# Nanobody replacements at the surface of an RQC P-site tRNA stabilizing factor

The target was an RQC P-site tRNA stabilizing factor from Acidobacteriota, possibly a single domain of it, and the binder was a 116-residue nanobody.

Target sequence: MRLDLFLKATRLIARRTLAQKFCDAGMVSVNNSAAKSSREIKAGDKIEIKKGNRLTKVSVTQVPDKKQVSRQDAVNLYKIISEEVLHEDAPFEINLAAGEHNSEKADF

Starting nanobody: QVQLVESGGGLVQPRGSLRLSCAASGFTSSILLMSWYRQAPGKEREMVSTINLGLGTTNYSDSVKGRFTISRDNAKNTVYLHMNSLKPEDTAVYYCNAASDDEDPWGQGTQVTVSS

Structure prediction before any mutation:
């Protein structure tokens, strides 16, 4: 099963298109490597998901035979290894090299 | 109503610079990712850059690393794409995307043209 479908089927990510965008963004890793949305998932794989300010790590227990899985059955497809709140390392500001018009602009 | 307002496109010479902006409004769920994609004629839409609004982490396609920078206003759902060292192959319509749990609409697109 593709990673994007597994993320949706487990409800770890609400929609398949959202799962694809998270993979594009580098917010999903499989076995410690950033994974494409097309990555084939197997039992024993460890998936890391950065969503919002949380890092969720799961272990795949089984891959479903069907794309649609009940909410009750979905929780049996993985085990939560850890969940943690991540802190923003620095506030985002206008980049010094890319400063633009207005009172807060700085150019180096 | 959900809106993405893009601006900053135009015609530029090679090795020139542009700044695109995208302002998001009307979302009822927290925006999780804001992204720039681009589509050249006859090609598929491709990711250019993405920012995770919860963590502040950024990602870039290999074709733009070191030349483009995504940034955001700390207090607003607004992102910028700072494009430097522009090449003719950067010519495309650039689309903003904002993704939440509920939806991931696209902006109208802004044309960037790098003359040869």
């Amino acid at each position: 099963m593709r990673l994007d479908l597994f993320l949706k089927a487990t409800r770890l990510i609400a929609r398949r298109t959202l799962a694809q965008k998270f993979c594009d963004a580098g917010m999903v890793s499989v076995n410690n490597s950033a994974a494409k949305s097309s990555r084939e998932i197997k039992a024993g794989d460890k998936i890391e998901i950065k969503k919002g300010n949380r890092l969720t790590k799961v272990s795949v227990t089984q891959v479903p035979d069907k794309k649609q899985v009940s909410r009750q059955d979905a929780v049996n497809l993985y085990k939560i290894i850890s969940e943690e709140v991540l802190h923003e390392d620095a506030p985002f500001e206008i980049n010094l090299a890319a400063g633009e018009h207005n009172s807060e602009k700085a150019d180096f | 109503q959900v809106q993405l307002v893009e601006s900053g496109g135009g015609l530029v010479q090679p090795r020139g610079s542009l700044r695109l902006s995208c302002a998001a409004s009307g979302f009822t769920s927290s925006i999780l990712l804001m992204s720039w994609y681009r589509q050249a004629p006859g090609k598929e839409r491709e990711m250019v850059s993405t920012i995770n609004l919860g963590l502040g982490t950024t990602n870039y396609s290999d074709s733009v690393k070191g030349r483009f920078t995504i940034s955001r206003d700390n207090a607003k759902n607004t992102v910028y794409l700072h494009m430097n060292s522009l090449k003719p192959e950067d010519t495309a319509v650039y689309y903003c995307n904002a993704a939440s749990d509920d939806e991931d609409p696209w902006g109208q697109g802004t044309q960037v043209t790098v003359s040869s």

Residues are numbered sequentially along each chain, not by an antibody scheme. All structures and binding outcomes here are computed predictions, and none was measured in an assay.

The site centered on a helical stretch of the target (T17, L18, K21, F22, D24, A25), flanked by loop residues R15 and M27, strand residues K50 and K51, and loops carrying G52, N53, L86 and E88. In the starting model, CDR1 and part of the framework covered the helix, CDR2 reached from A25 toward L86, and the acidic CDR3 faced target R15, K21 and K51. Each variant was compared with the best design so far, called the template.

## CDR3 and CDR1 at R15 and the helix

Replacing S with W at position 100 in CDR3 produced a large predicted loss. The backbone hydrogen bond to target R15 survived, but the indole added no contact. The nanobody shifted, binder Y37 and M47 lost hold of target D24, and binder D104 lost its hydrogen bond to target T17. The bulky ring probably disturbed the seating on the helix.

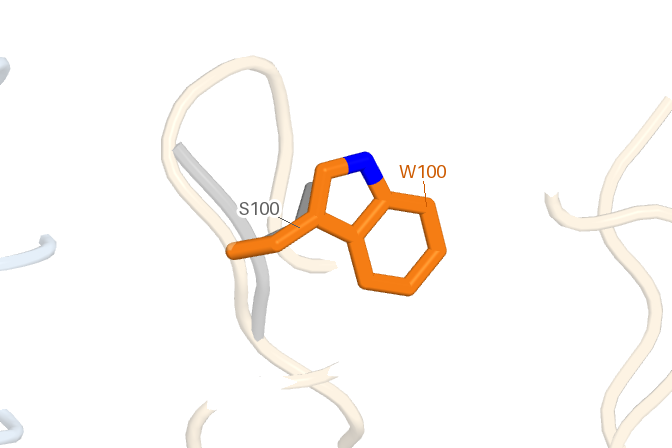
S to W at position 100, with the old binder laid onto the new pose and no target residue near enough to draw; close-ups show old side chains in gray, new ones in orange and target residues in blue. The close-ups each come from a single predicted structure, whose polar contacts are dashed; only those that persist from model to model count as bonds in the text.

L to W at both positions 32 and 33 in CDR1 was strongly disfavored by the calculation. W32 kept target F22 and K51 and added G52, while W33 kept K21 and F22 but lost A25. The pose moved, costing contacts that included binder L55 with target K50 and binder E103 with target R15. Together, the rings appeared too large for a surface that had accommodated leucines.

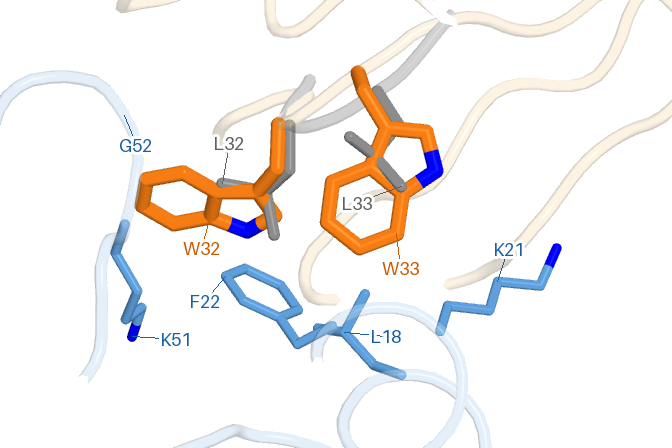
L to W at positions 32 and 33 near target K21, F22, K51 and G52, with the old binder laid onto the new pose.

## CDR2 and the neighboring CDR3 edge

L to I at position 55 in CDR2 left the score essentially unchanged, and the starting design remained the template. The side chain stayed against target L86 and traded K50 for N53, while binder R72 lost contact with target F92.

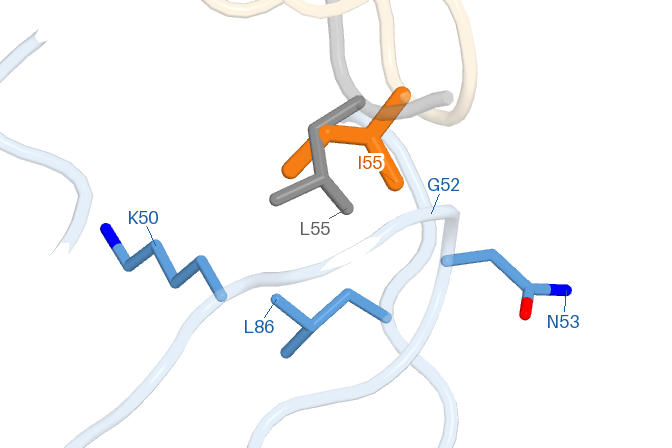
L to I at position 55 beside target K50, N53 and L86.

T to I at position 57 in CDR2 gave a predicted gain and became the template. Threonine had only grazed target M27, whereas isoleucine rested firmly against it. Exchanging a hydroxyl for a larger nonpolar group plausibly suited the methionine. Binder R72 again left target F92 as the pose shifted, suggesting that this contact was dispensable.

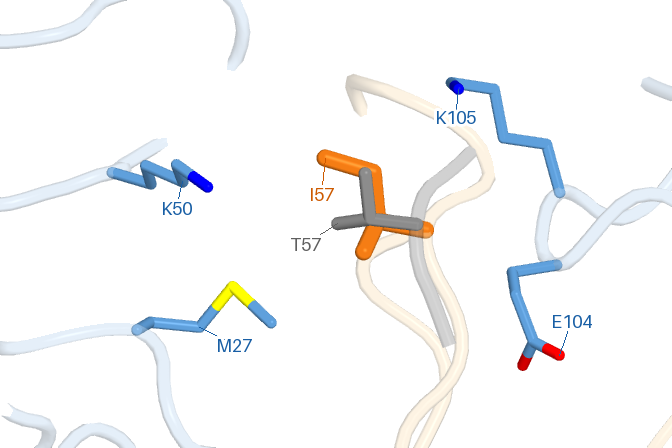
T to I at position 57 beside target M27 and K50.

L to V at position 55, combined with D to S at position 102 in CDR3, was inferior by the score. The shorter valine lost target K50, kept N53 and L86, and gained E88. Residue 102 only brushed target R15 in either form, but serine removed a negative charge near it. Either replacement could have contributed.

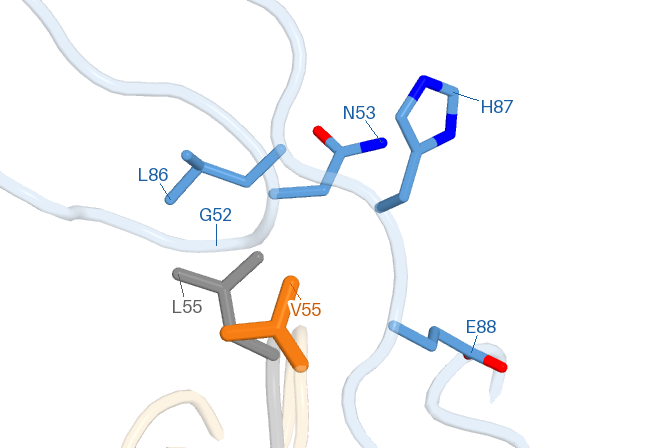
L to V at position 55 near target N53, L86 and E88, with the old binder laid onto the new pose.

## The acidic CDR3 loop and its CDR2 partners

E to S at position 103 had no clear effect on predicted affinity. This residue hydrogen-bonded to target R15 through its backbone, a bond that serine preserved.

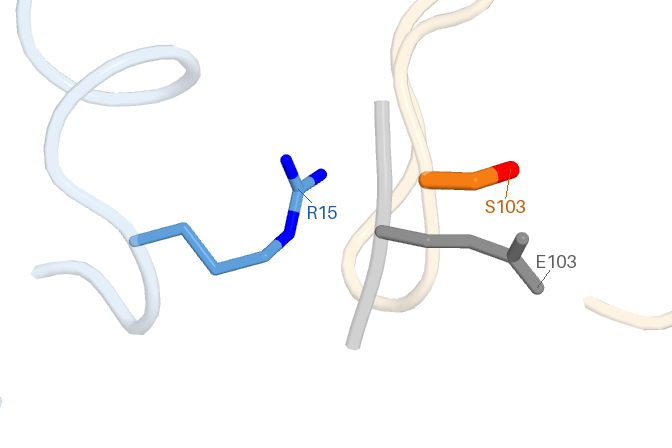
E to S at position 103 beside target R15.

The calculation was likewise indifferent to E to N at position 103. The backbone bond to target R15 persisted, again suggesting that the glutamate's charge contributed little.

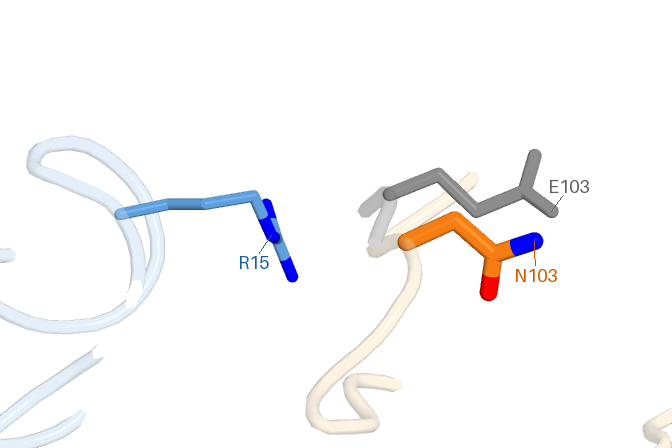
E to N at position 103 beside target R15.

Pairing L to G at position 55 with E to S at position 103 scored level with the template. Glycine gave up side-chain contacts with target K50, N53 and L86 but formed a main-chain hydrogen bond with target G52. Binder I57 now reached target L86, possibly compensating, and S103 still bonded to target R15.

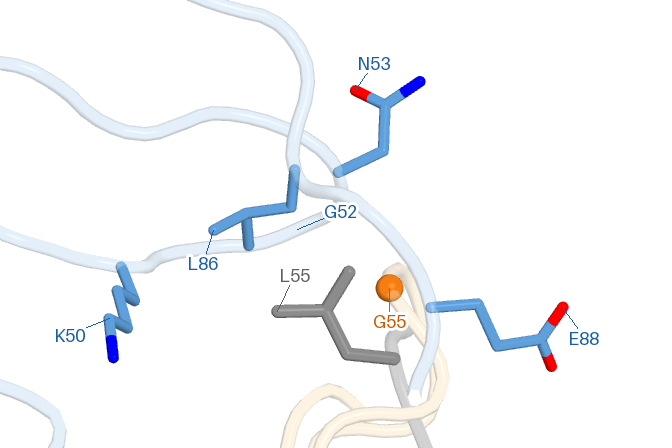
L to G at position 55 near target K50, G52, N53 and L86.

D to E at position 102 was neutral by the score. The longer side chain retained the charge and still made only marginal contact with target R15.

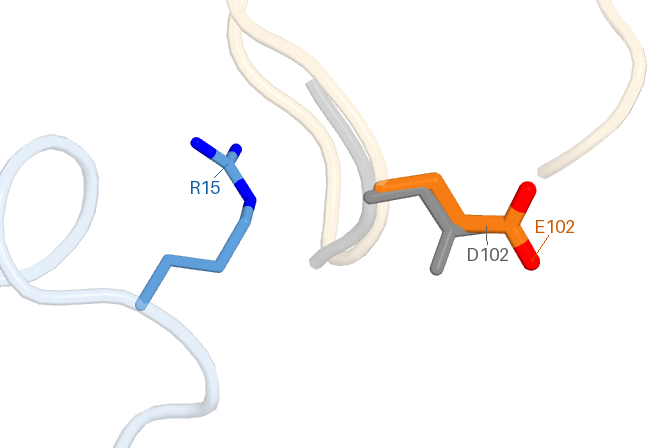
D to E at position 102 near target R15, with the old binder laid onto the new pose.

T to S at position 50 in CDR2, together with D to E at position 101 in CDR3, was favored by the calculation, and both were carried forward. S50 touched target A25 as threonine had. E101 kept the backbone hydrogen bond to target R15 and the salt bridge to target K51. The pose shifted, and binder D104 lost its packing against target K21. These contacts did not explain the gain, and neither replacement could be credited alone.

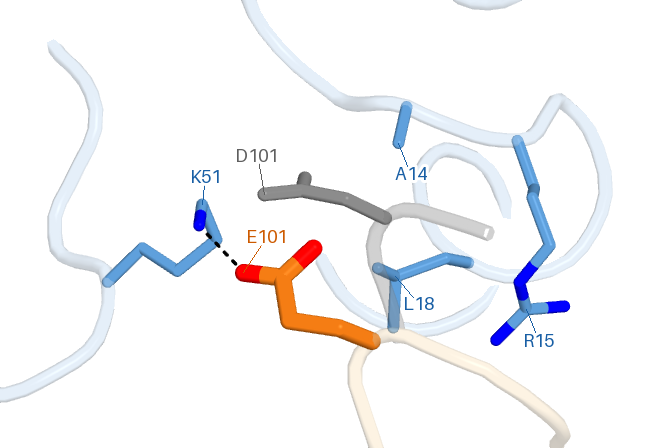
D to E at position 101 among target A14, R15, L18 and K51.

## Around target M27, K50 and R15

L to V at position 55, this time alone, produced neither a predicted gain nor a loss. Valine again lost target K50 while keeping N53 and L86, and binder R72 formed a salt bridge with target E88. This cast suspicion on S102, or on the combination, for the earlier predicted loss, although the template had since changed.

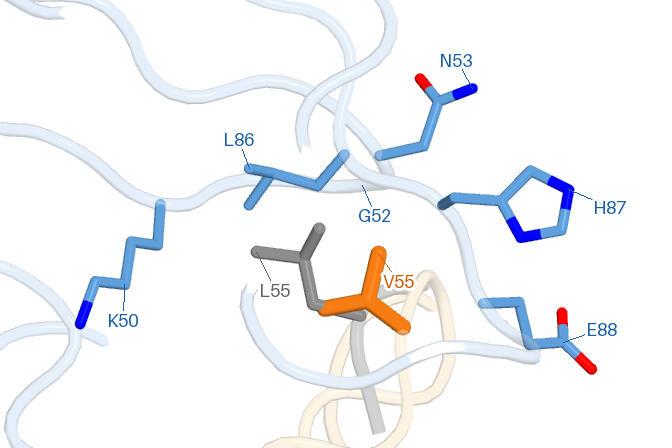
L to V at position 55 near target K50, N53, L86 and E88.

N to R at position 59 in CDR2 was not expected to alter affinity. Arginine stayed in contact with target A25, but lost asparagine's hydrogen bond to the A25 backbone and brought a positive charge near target K50. The contacts did not show why these apparent drawbacks were tolerated.

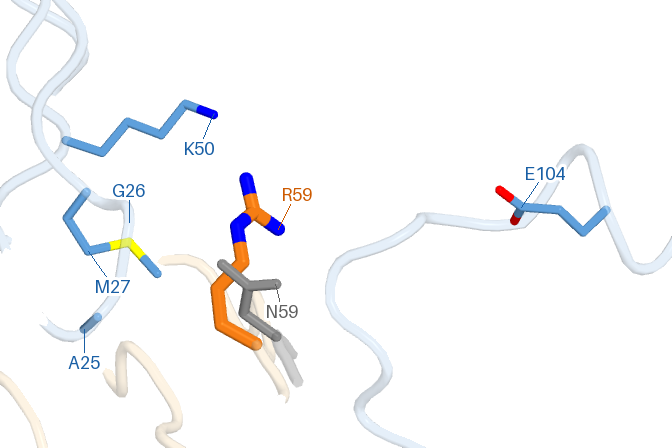
N to R at position 59 near target A25, M27 and K50.

N to L at position 52 in CDR2, with E to D at position 101, matched the template by the score. Asparagine had touched only target M27, while leucine also reached F22 and K50. Binder L55 lost target K50, and D101 kept the bonds to target R15 and K51. A benefit from leucine may have been offset by the return to aspartate, but the two were not tested separately.

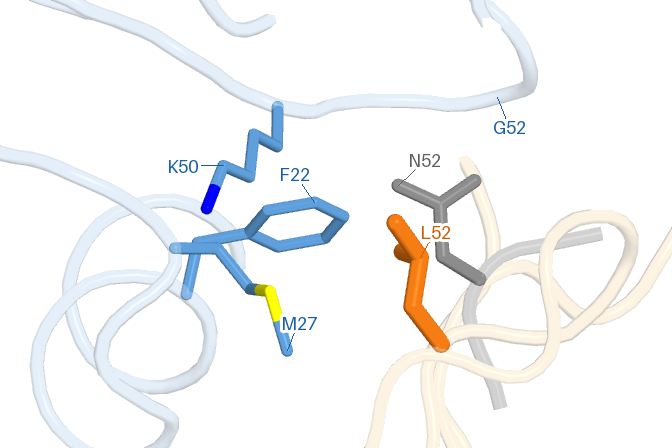
N to L at position 52 beside target F22, M27 and K50.

E to Q at position 103 made no appreciable difference to the prediction. As with serine and asparagine, the backbone bond to target R15 remained without the negative charge.

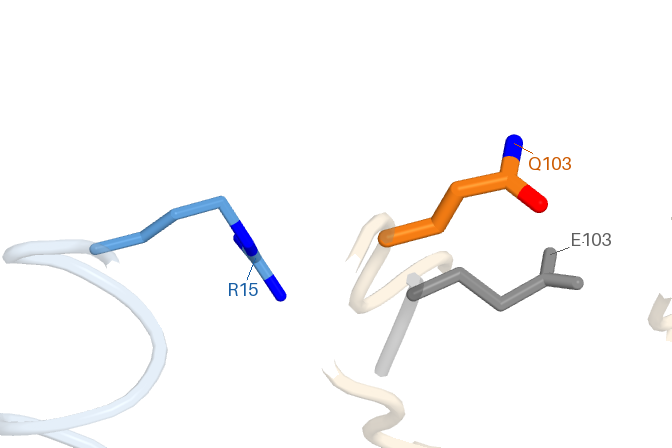
E to Q at position 103 beside target R15.

G to I at position 54 plus L to I at position 55, both in CDR2, was neither favored nor disfavored by the calculation. I54 pressed against target G52 and N53, which glycine had hardly reached. I55 lost target K50, kept N53 and L86, and added E88 and a main-chain hydrogen bond with D89. Extra contact with these largely polar loops apparently offered little.

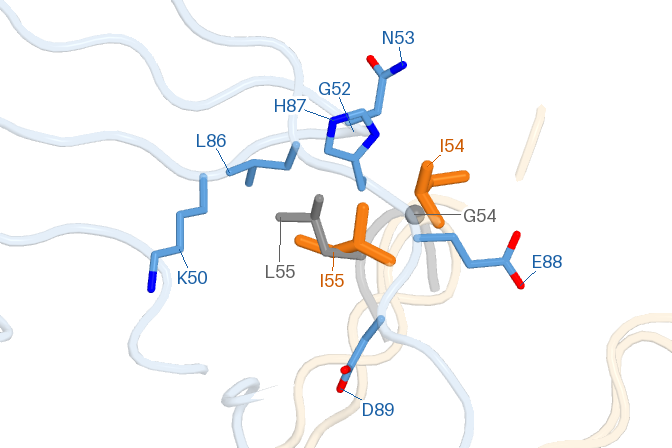
G to I at position 54 and L to I at position 55 near target G52, N53, L86, E88 and D89.

N to L at position 52 with L to I at position 55 was expected to enhance affinity, and both replacements were kept. L52 again extended from target M27 to F22 and K50, while I55 released K50 and held N53 and L86. Leucine plausibly suited this nonpolar patch better than an amide. Isoleucine at 55 had been neutral in the starting design, which pointed toward L52 or the pairing, but L52 was never tested alone.

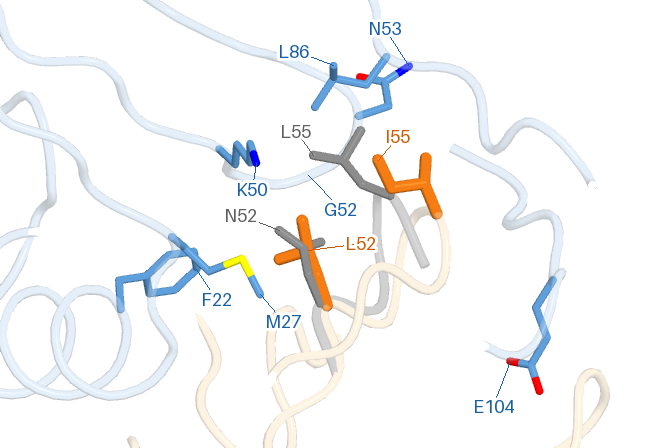
N to L at position 52 and L to I at position 55 near target F22, M27, K50, N53 and L86, with the old binder laid onto the new pose.

## The resulting interface

That variant was the best overall, carrying S50, L52, I55, I57 and E101. It showed a large predicted gain over the starting nanobody, and its interface was modelled with confidence.

Final nanobody: QVQLVESGGGLVQPRGSLRLSCAASGFTSSILLMSWYRQAPGKEREMVSSILLGIGITNYSDSVKGRFTISRDNAKNTVYLHMNSLKPEDTAVYYCNAASEDEDPWGQGTQVTVSS

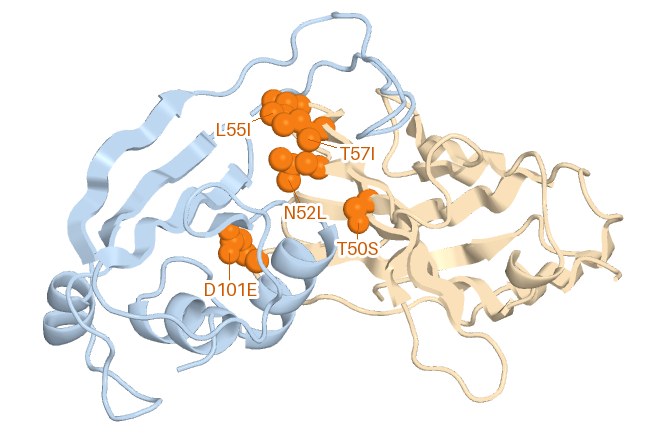
The final complex, with the target in pale blue, the nanobody in pale orange and side chains that differ from the start as orange spheres.

The predictions favored medium-sized aliphatic side chains over target F22 and M27, supplied by binder L32, L33, L52 and I57. Only I57 showed a predicted gain in isolation. Binder S50 and N59 covered target A25, while framework Y37, M47 and W106 lay against target K21 and D24.

The basic side of the site was matched by acidic residues at binder position 101, facing target K51, and position 104, facing target R15 and K21. Keeping an acid at 102 appeared prudent, though the evidence was indirect. Positions 100, 101 and 103 bonded to target R15 through their backbones, and 103 accepted every neutral polar side chain tried. Position 55 was also permissive. The calculation weighed most heavily against tryptophan, whether at 100 or at 32 and 33 together, and favored keeping serine and the leucines there.